The target was the mannitol operon repressor from Vibrio.

Target sequence: MLNQISDADFHSALDNEDELGSVIRVHLHIEYYVNELLKLLAVEPQSILSMKLDYSSKLDLLVALGVDEQTKPMLLQLGRLRNKFAHDLGYQLNNDNVGALYDKLPSAQKQLLHTCYKKVSCKSDGVNDKSYAALLPKSKFTLIAIVIRRHLITLVEKIDGQLVLEKIV

Starting binder: DDDDDDDLRAIIDELEDFFENSPFGRRARAYLRAAKRLLDKGNESNKKIIKVLIRQIKAMRRRAKRYYRQ

Folding the sequences together gives this model.
């Protein structure tokens, strides 16, 4: 049903890319889950797929079909970042554009990001005792991308699970 | 364009009438509310989304009509 690699494998894949490669790979994964959500929520999925909607239109449709509107700003900001890399050969991740992405996360995702990072940094006993703020921009981006991807996977699984239960009952 | 808005509103009203008391209309009525909200905002970019919603609602109407014929 869902083409899903672990969070650890996703992290490793992003670490193996340069900044452009990381941003593009994240976008491909995110749009895959957006398409999966549209297919689950639509009455006639093929009629939506045949329309060849652009990414931002897909996000608008998700909200119209019942996805929490707090999900849209972070996904829209990812699309803007991808477009910057696509149109500017010298574009780089920096604290400003990664911070802009972070600011679009819902509070629950911000909390999860810091909780997960704190657990990892505590295991590094003084040698790797960096705060999130001190991380390189690409490292911050990677953590944000993992949290966004996990949110979408959880949403797909929740909706898909509801459909299975309705068929049984 | 005000004429396009009037056409979309007329279609939405027709579909609302069909699903008003339908026992299978809960999702259709939710989509109709979303379509009306987007139409009220008046953004031209919303019209494409409104048309997608209408298409999905019409699909639900076709399925409902087939069910009642059995």
């Amino acid at each position: 049903m869902l083409n899903q690699i672990s969070d650890a494998d996703f992290h490793s894949a992003l670490d193996n890319e340069d900044e452009l490669g990381s941003v593009i790979r994240v976008h491909l994964h995110i749009e895959y889950y957006v398409n999966e959500l549209l297919k689950l929520l639509a009455v006639e999925p093929q009629s939506i797929l045949s329309m060849k909607l652009d990414y931002s239109s897909k996000l608008d449709l998700l909200v119209a079909l019942g996805v929490d509107e707090q999900t849209k700003p972070m996904l829209l900001q990812l699309g803007r970042l991808r477009n910057k890399f696509a149109h500017d050969l010298g574009y780089q991740l920096n604290n400003d554009n990664v911070g802009a992405l972070y600011d679009k996360l819902p509070s629950a995702q911000k909390q999860l990001l810091h909780t997960c990072y704190k657990k990892v940094s505590c295991k590094s006993d003084g040698v790797n005792d960096k705060s999130y703020a001190a991380l390189l921009p690409k490292s911050k981006f990677t953590l944000i991308a993992i949290v966004i991807r996990r949110h979408l996977i959880t949403l797909v699984e929740k909706i898909d699970g509801q459909l299975v239960l309705e068929k049984i009952v | 364009d005000d004429d396009d808005d009037d056409d979309l509103r007329a279609i939405i009203d027709e579909l609302e009438d069909f699903f008003e008391n339908s026992p299978f209309g809960r999702r259709a009525r939710a989509y109709l509310r979303a379509a009306k909200r987007l139409l009220d905002k008046g953004n031209e970019s919303n019209k494409k989304i409104i048309k997608v919603l209408i298409r999905q609602i019409k699909a639900m109407r076709r399925r409902a009509k087939r069910y009642y014929r059995q």

Every structure and outcome here was computed by a prediction model, and none was measured in a lab.

## Candidate 1: A30R

Binder A30, in helix 2, had no lasting target contact. With the starting sequence as the baseline, A30R kept predicted affinity about level. Arginine found no partner either and was dropped.

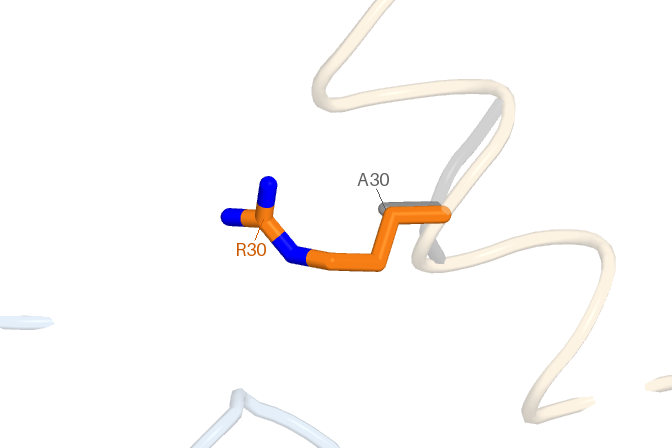
A30R, with no target residue close enough to draw; close-ups show old side chains gray, new ones orange and target residues blue. The close-ups each come from a single predicted structure, whose polar contacts are dashed; only those that persist from model to model count as bonds in the text.

## Candidate 2: M60A

Binder M60, in helix 3, rested against target V43. According to the prediction, M60A made the binder no better or worse at holding the target. Alanine only grazed V43, while contacts appeared elsewhere, including a salt bridge from binder R26 to target E166. Methionine seemed dispensable but stayed.

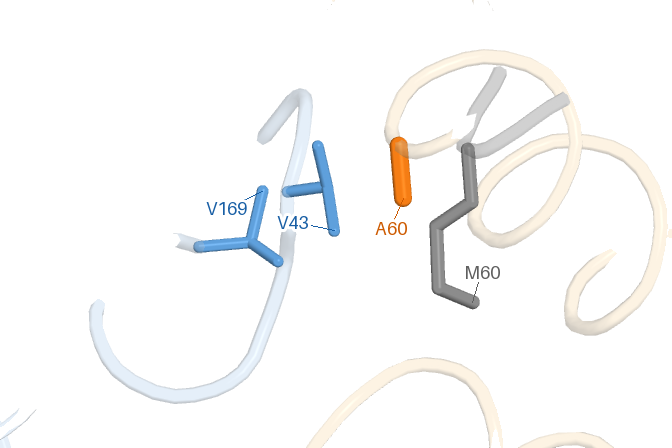
M60A with target V43 and V169.

## Candidate 3: A34Q

Binder A34, in helix 2, touched target A64. The model said A34Q left the interface about as strong. Glutamine met the same residue without adding a hydrogen bond and was not kept.

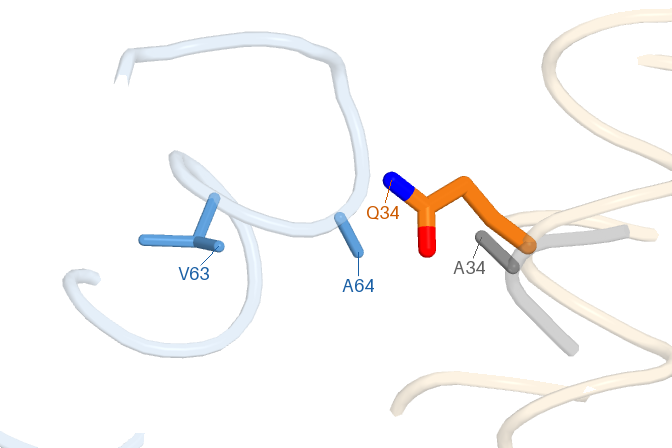
A34Q with target V63 and A64.

## Candidate 4: V52I

Binder V52, in helix 3, sat among target I48, M51 and L61. For the V52I variant, predicted binding strength grew. Isoleucine also reached target L53, and its extra carbon probably filled this hydrophobic patch better, despite lost contacts with target S47 and S57 elsewhere. This became the parent sequence.

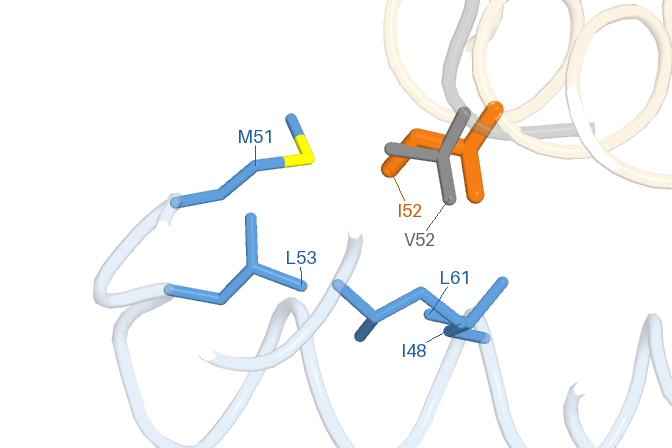
V52I with target I48, M51, L53 and L61.

## Candidate 5: Y31I + I49L

Binder Y31, in helix 2, hydrogen-bonded to target L41's backbone and touched L65; binder I49, in helix 3, met target D60 and L61. Following Y31I + I49L, the modelled complex was more stable.

I31 only brushed target A64 and L65, and L49 retained D60. However, binder R27 gained a hydrogen bond to target L65's backbone, and binder L53 reached target L61 and L65. The pair may have let its neighbours settle closer, and both changes were kept.

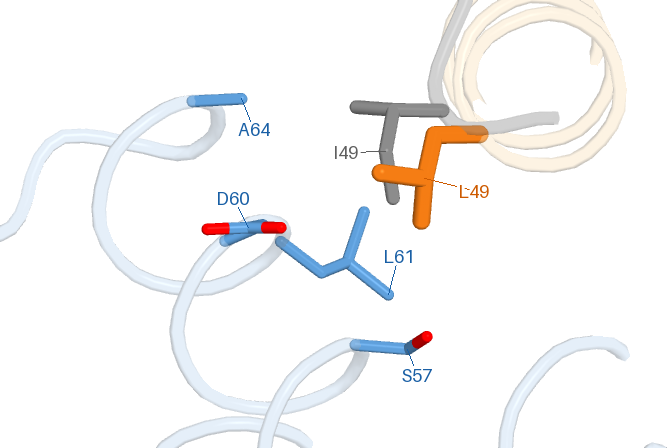
I49L with target S57, D60, L61 and A64.

## Candidate 6: K48P + I52P

In helix 3, binder K48 touched target M51 and L53, and I52 filled the adjoining hydrophobic patch. Against the parent sequence, K48P + I52P sharply lowered predicted affinity. The model could not place the binder reliably, probably because prolines disrupt helical hydrogen bonding. Both were discarded.

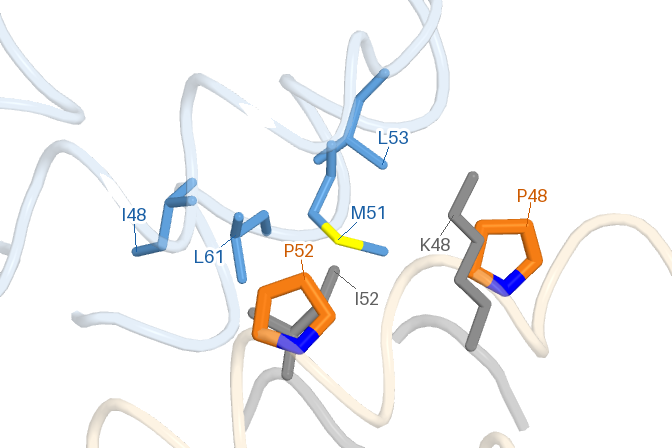
K48P + I52P with target I48, M51, L53 and L61.

## Candidate 7: S45R

Binder S45, in helix 3, had no stable partner on the target. According to the prediction, S45R made the binder better at holding on. Arginine formed a salt bridge with target D60 and a hydrogen bond to target S56's backbone. Its length and positive charge apparently suited this acidic spot, and it joined the parent sequence.

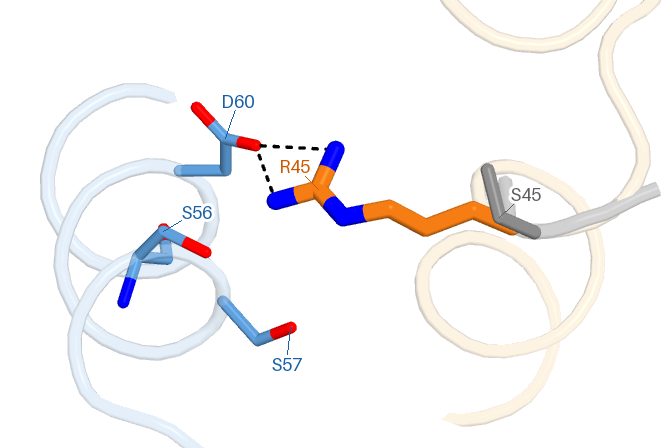
S45R with target S56, S57 and D60.

## Candidate 8: L49I

Binder L49 now lay against target S57, D60 and L61. The model said L49I left interface strength essentially intact. Isoleucine retained only S57, suggesting that the exact fit of these isomers mattered little. Leucine stayed.

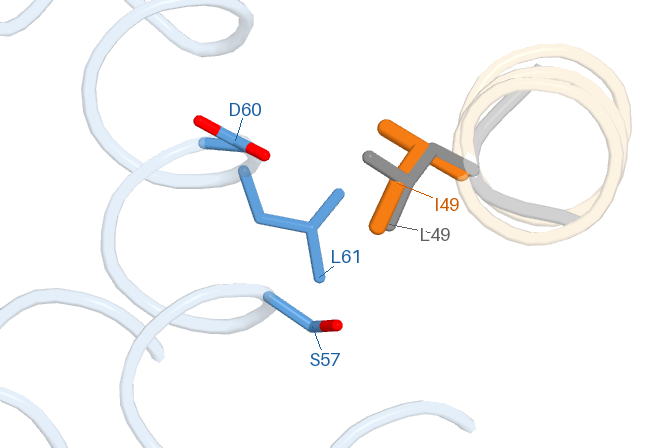
L49I with target S57, D60 and L61.

## Candidate 9: A59K

Binder A59, in helix 3, touched target loop residues V43 and E44. For the A59K variant, predicted binding strength persisted. Lysine touched V43 without pairing with E44, and binder R62 lost its own salt bridge to E44. The added charge brought no apparent benefit and was dropped.

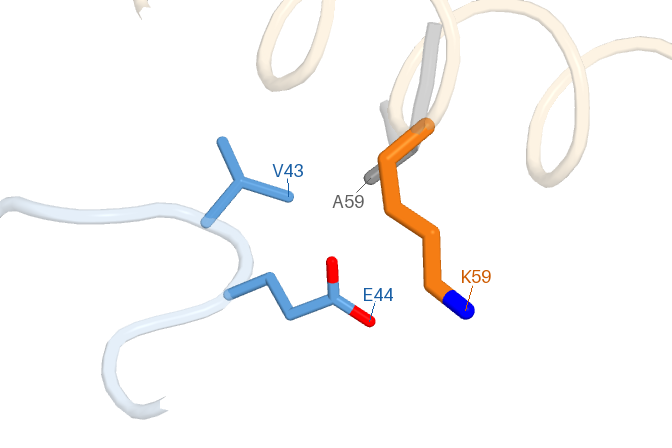
A59K with target V43 and E44.

## Candidate 10: K48L + L49F

Binder K48 touched target M51, and L49 met target S57, D60 and L61. Following K48L + L49F, the modelled complex was far less stable. No dependable binding arrangement emerged. The ring may have crowded a space suited to leucine or isoleucine, though losing the lysine could also have mattered. Neither was kept.

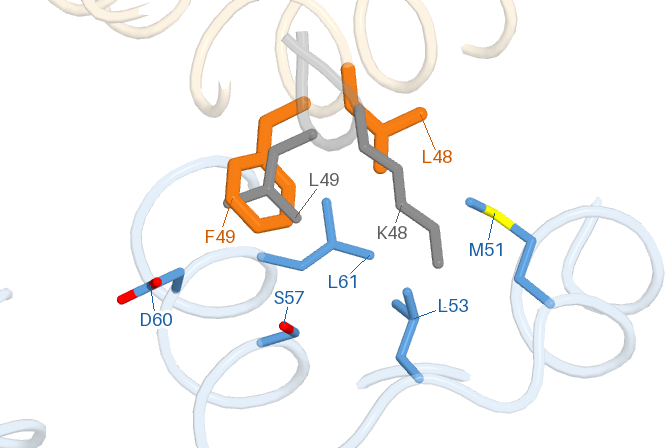
K48L + L49F with target M51, L53, S57, D60 and L61.

## Candidate 11: L53F + M60Q

Binder L53, in helix 3, nestled against target L61, A64 and L65, while M60 touched target V43. Relative to the parent sequence, L53F + M60Q greatly lowered predicted affinity. The binder's placement became uncertain, and the pair was discarded. Since position 60 had tolerated alanine, crowding by phenylalanine was the likelier cause.

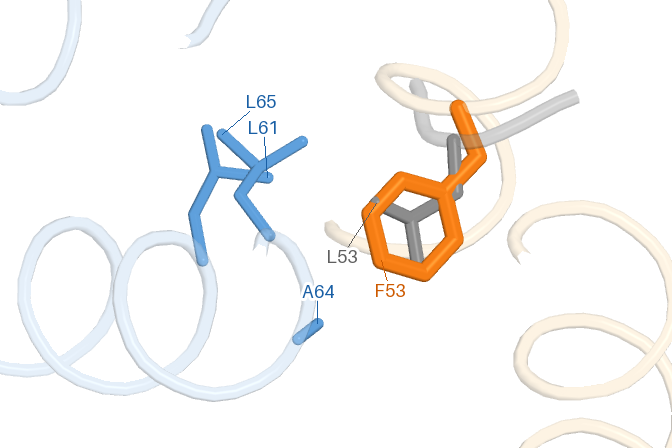
L53F with target L61, A64 and L65.

## Candidate 12: L38W + N43S

Neither binder L38, in helix 2, nor N43, in the following loop, contacted the target consistently. According to the prediction, L38W + N43S improved the binder's hold. Tryptophan reached target D60, L61 and A64, while serine stayed clear. The broad ring plausibly covered additional surface, although neither change was tested alone. Both entered the parent sequence.

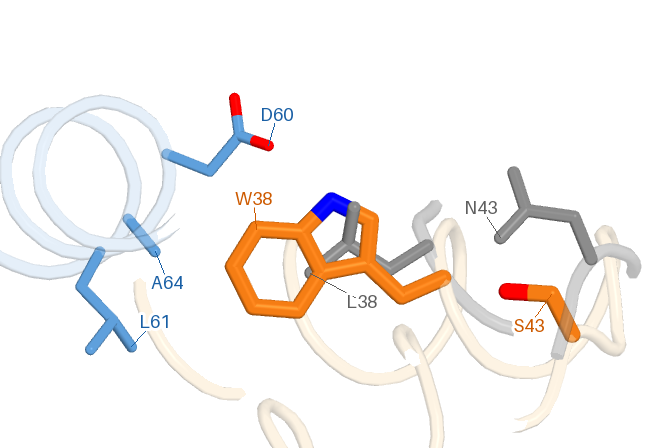
L38W + N43S with target D60, L61 and A64.

## Candidate 13: R27V + Q56W

Binder R27, in helix 2, hydrogen-bonded to the backbone of target L41 and L65. Binder Q56, in helix 3, bonded to target S47 and the backbone of V43 and E44. The model said R27V + Q56W severely weakened the interface. It found no convincing docking position. Valine cannot replace arginine's hydrogen bonds, and tryptophan probably fitted poorly in glutamine's polar niche, so either could have been responsible. Both were dropped.

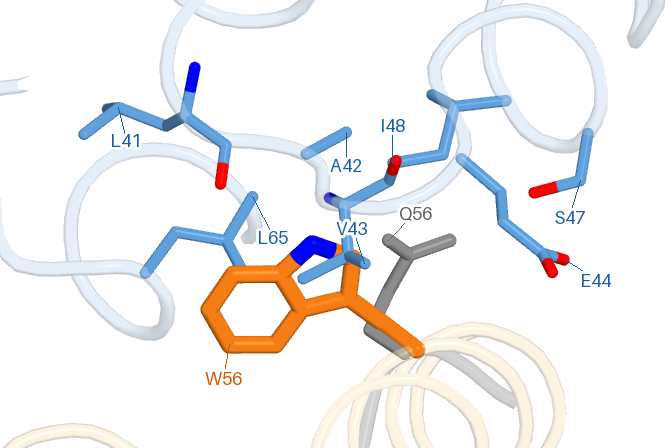
Q56W, laid onto the earlier design's pose, with target L41, A42, V43, E44, S47, I48 and L65.

## Candidate 14: F24I + L53F

Binder F24, in a loop, had no regular target contact; L53 met target L61, A64 and L65. For the F24I + L53F variant, predicted binding strength shrank drastically. The model again could not settle on a complex. Sharing L53F with candidate 11 strengthened the suspicion that a ring did not fit there. The parent sequence stood.

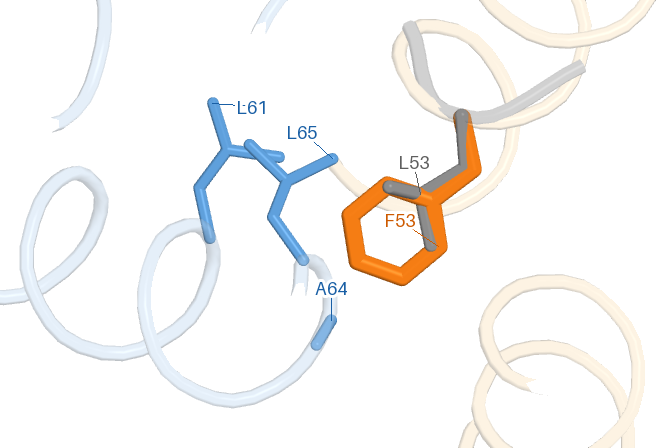
L53F with target L61, A64 and L65.

## Candidate 15: I11A

Binder I11, in helix 1, was outside the interface. Following I11A, the modelled complex was about equally stable. Alanine also made no target contact, which probably explained the indifference, and it was not kept.

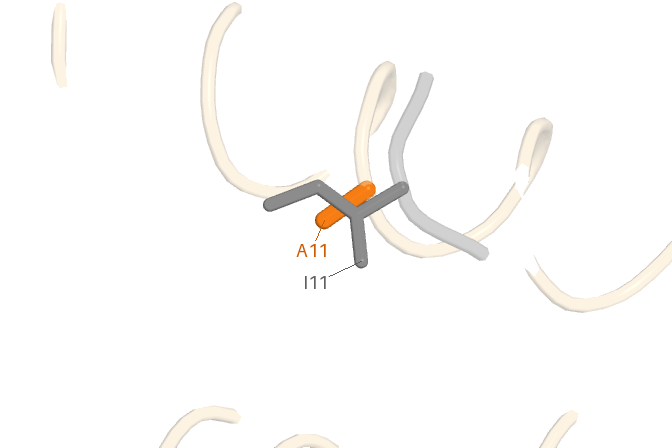
I11A, with no target residue near enough to draw.

## Candidate 16: F24I + R27E

Binder F24 lacked a steady partner, while R27 bonded to the backbone of target L41 and L65. With the parent sequence as the baseline, F24I + R27E lowered predicted affinity. Neither new residue engaged the target, and both were dropped. Glutamate cannot donate hydrogen bonds to backbone carbonyls as arginine does, a likely reason, though F24I may have contributed.

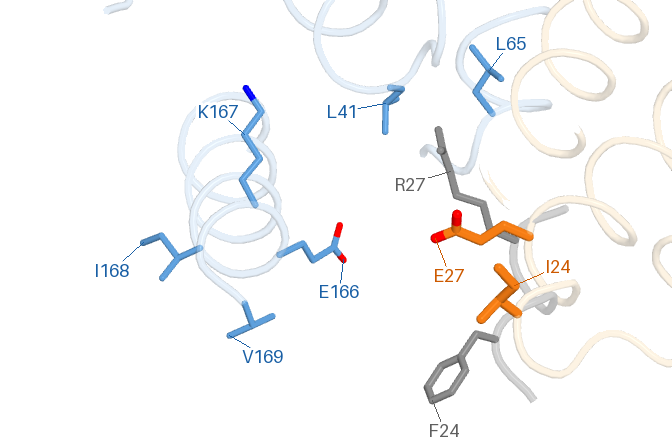
F24I + R27E with target L41, L65, E166, K167, I168 and V169.

## Candidate 17: A30R + A34Y

In helix 2, binder A30 had no lasting contact and A34 touched target A64. According to the prediction, A30R + A34Y made the binder better at holding the target.

Arginine hydrogen-bonded to the backbone of target V63 and V67 and touched G66. Tyrosine lay against target V63, A64 and E69 and hydrogen-bonded to E69, which also gained a salt bridge from binder R37. A30R alone had been neutral in the starting sequence, so its contacts may have depended on tyrosine or on intervening changes. Both were carried forward.

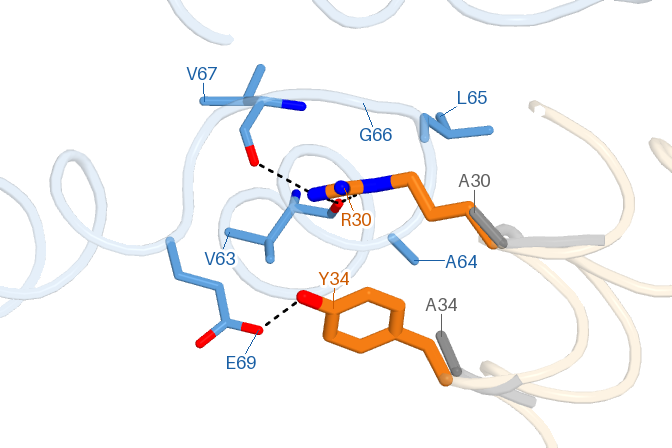
A30R + A34Y with target V63, A64, L65, G66, V67 and E69.

## Candidate 18: M60L

Binder M60 still rested on target V43. The model said M60L left the interface about as strong. Leucine supplied a similar hydrophobic contact with V43 and was not adopted.

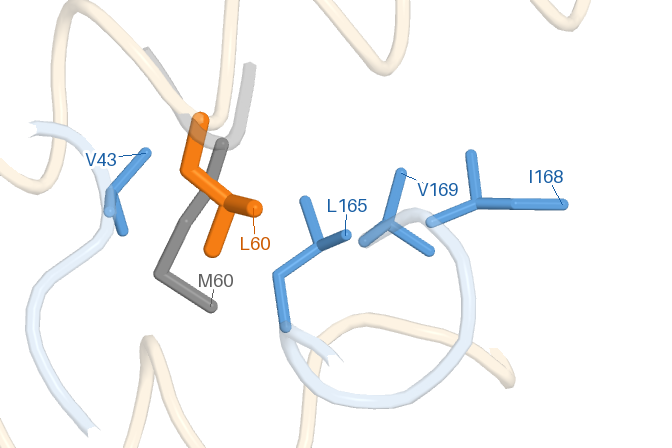
M60L with target V43, L165, I168 and V169.

## Candidate 19: K51R + M60L

Binder K51, in helix 3, had no consistent target contact, and M60 touched target V43. For the K51R + M60L variant, predicted binding strength held steady. Arginine remained unengaged, while leucine reached target I168 and V169 as well as V43. These added contacts brought no evident gain, and the parent sequence stood.

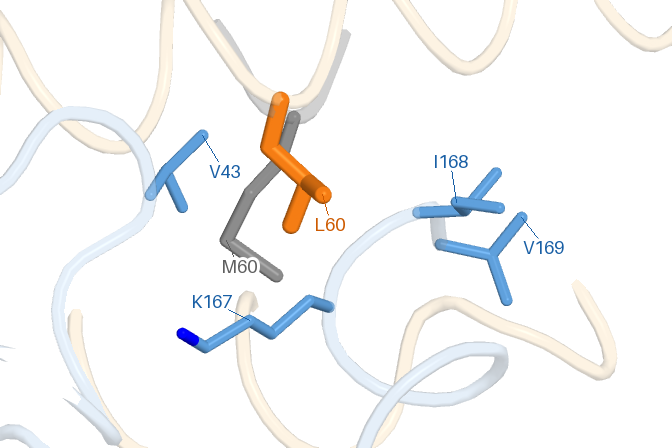
M60L with target V43, K167, I168 and V169.

## What the predictions favor

Candidate 17 was the best overall, with a confidently modelled interface and far better predicted binding than the start. It carried A30R + Y31I + A34Y + L38W + N43S + S45R + I49L + V52I.

Final binder: DDDDDDDLRAIIDELEDFFENSPFGRRARRILRYAKRWLDKGSERNKKLIKILIRQIKAMRRRAKRYYRQ

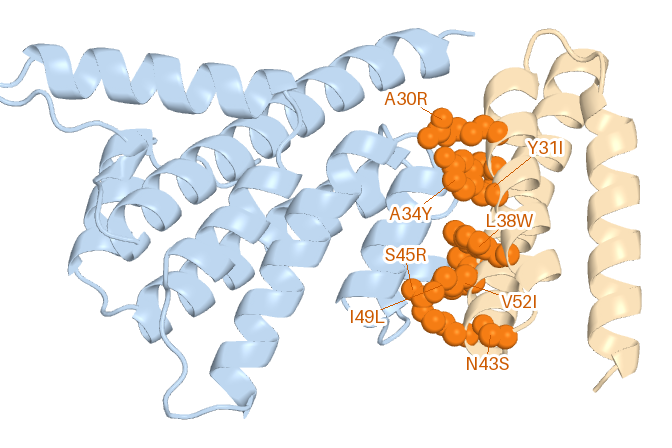
The final complex, with the target pale blue, the binder pale orange and side chains differing from the start as orange spheres.

The predictions favored an aliphatic centre: binder I52 against target I48, M51, L53 and L61, with binder L49 and L53 beside target L61, and I31 on target L65. Aromatic rings suited binder positions 34 and 38, around target A64, though each arrived with another change.

Around this centre, the models favored hydrogen-bond donors and positive charge. Binder R27, R30, Q56 and R63 bonded to the target's backbone, while binder R45, R37 and R62 paired with target D60, E69 and E44, respectively. Only V52I and S45R improved predicted binding as single changes. Binder positions 11, 51, 59 and 60 tolerated substitution without benefit.

The predictions argued against prolines in helix 3, phenylalanine at binder positions 49 or 53, and replacing binder R27 or Q56, with the caution that each of these losses came from paired changes.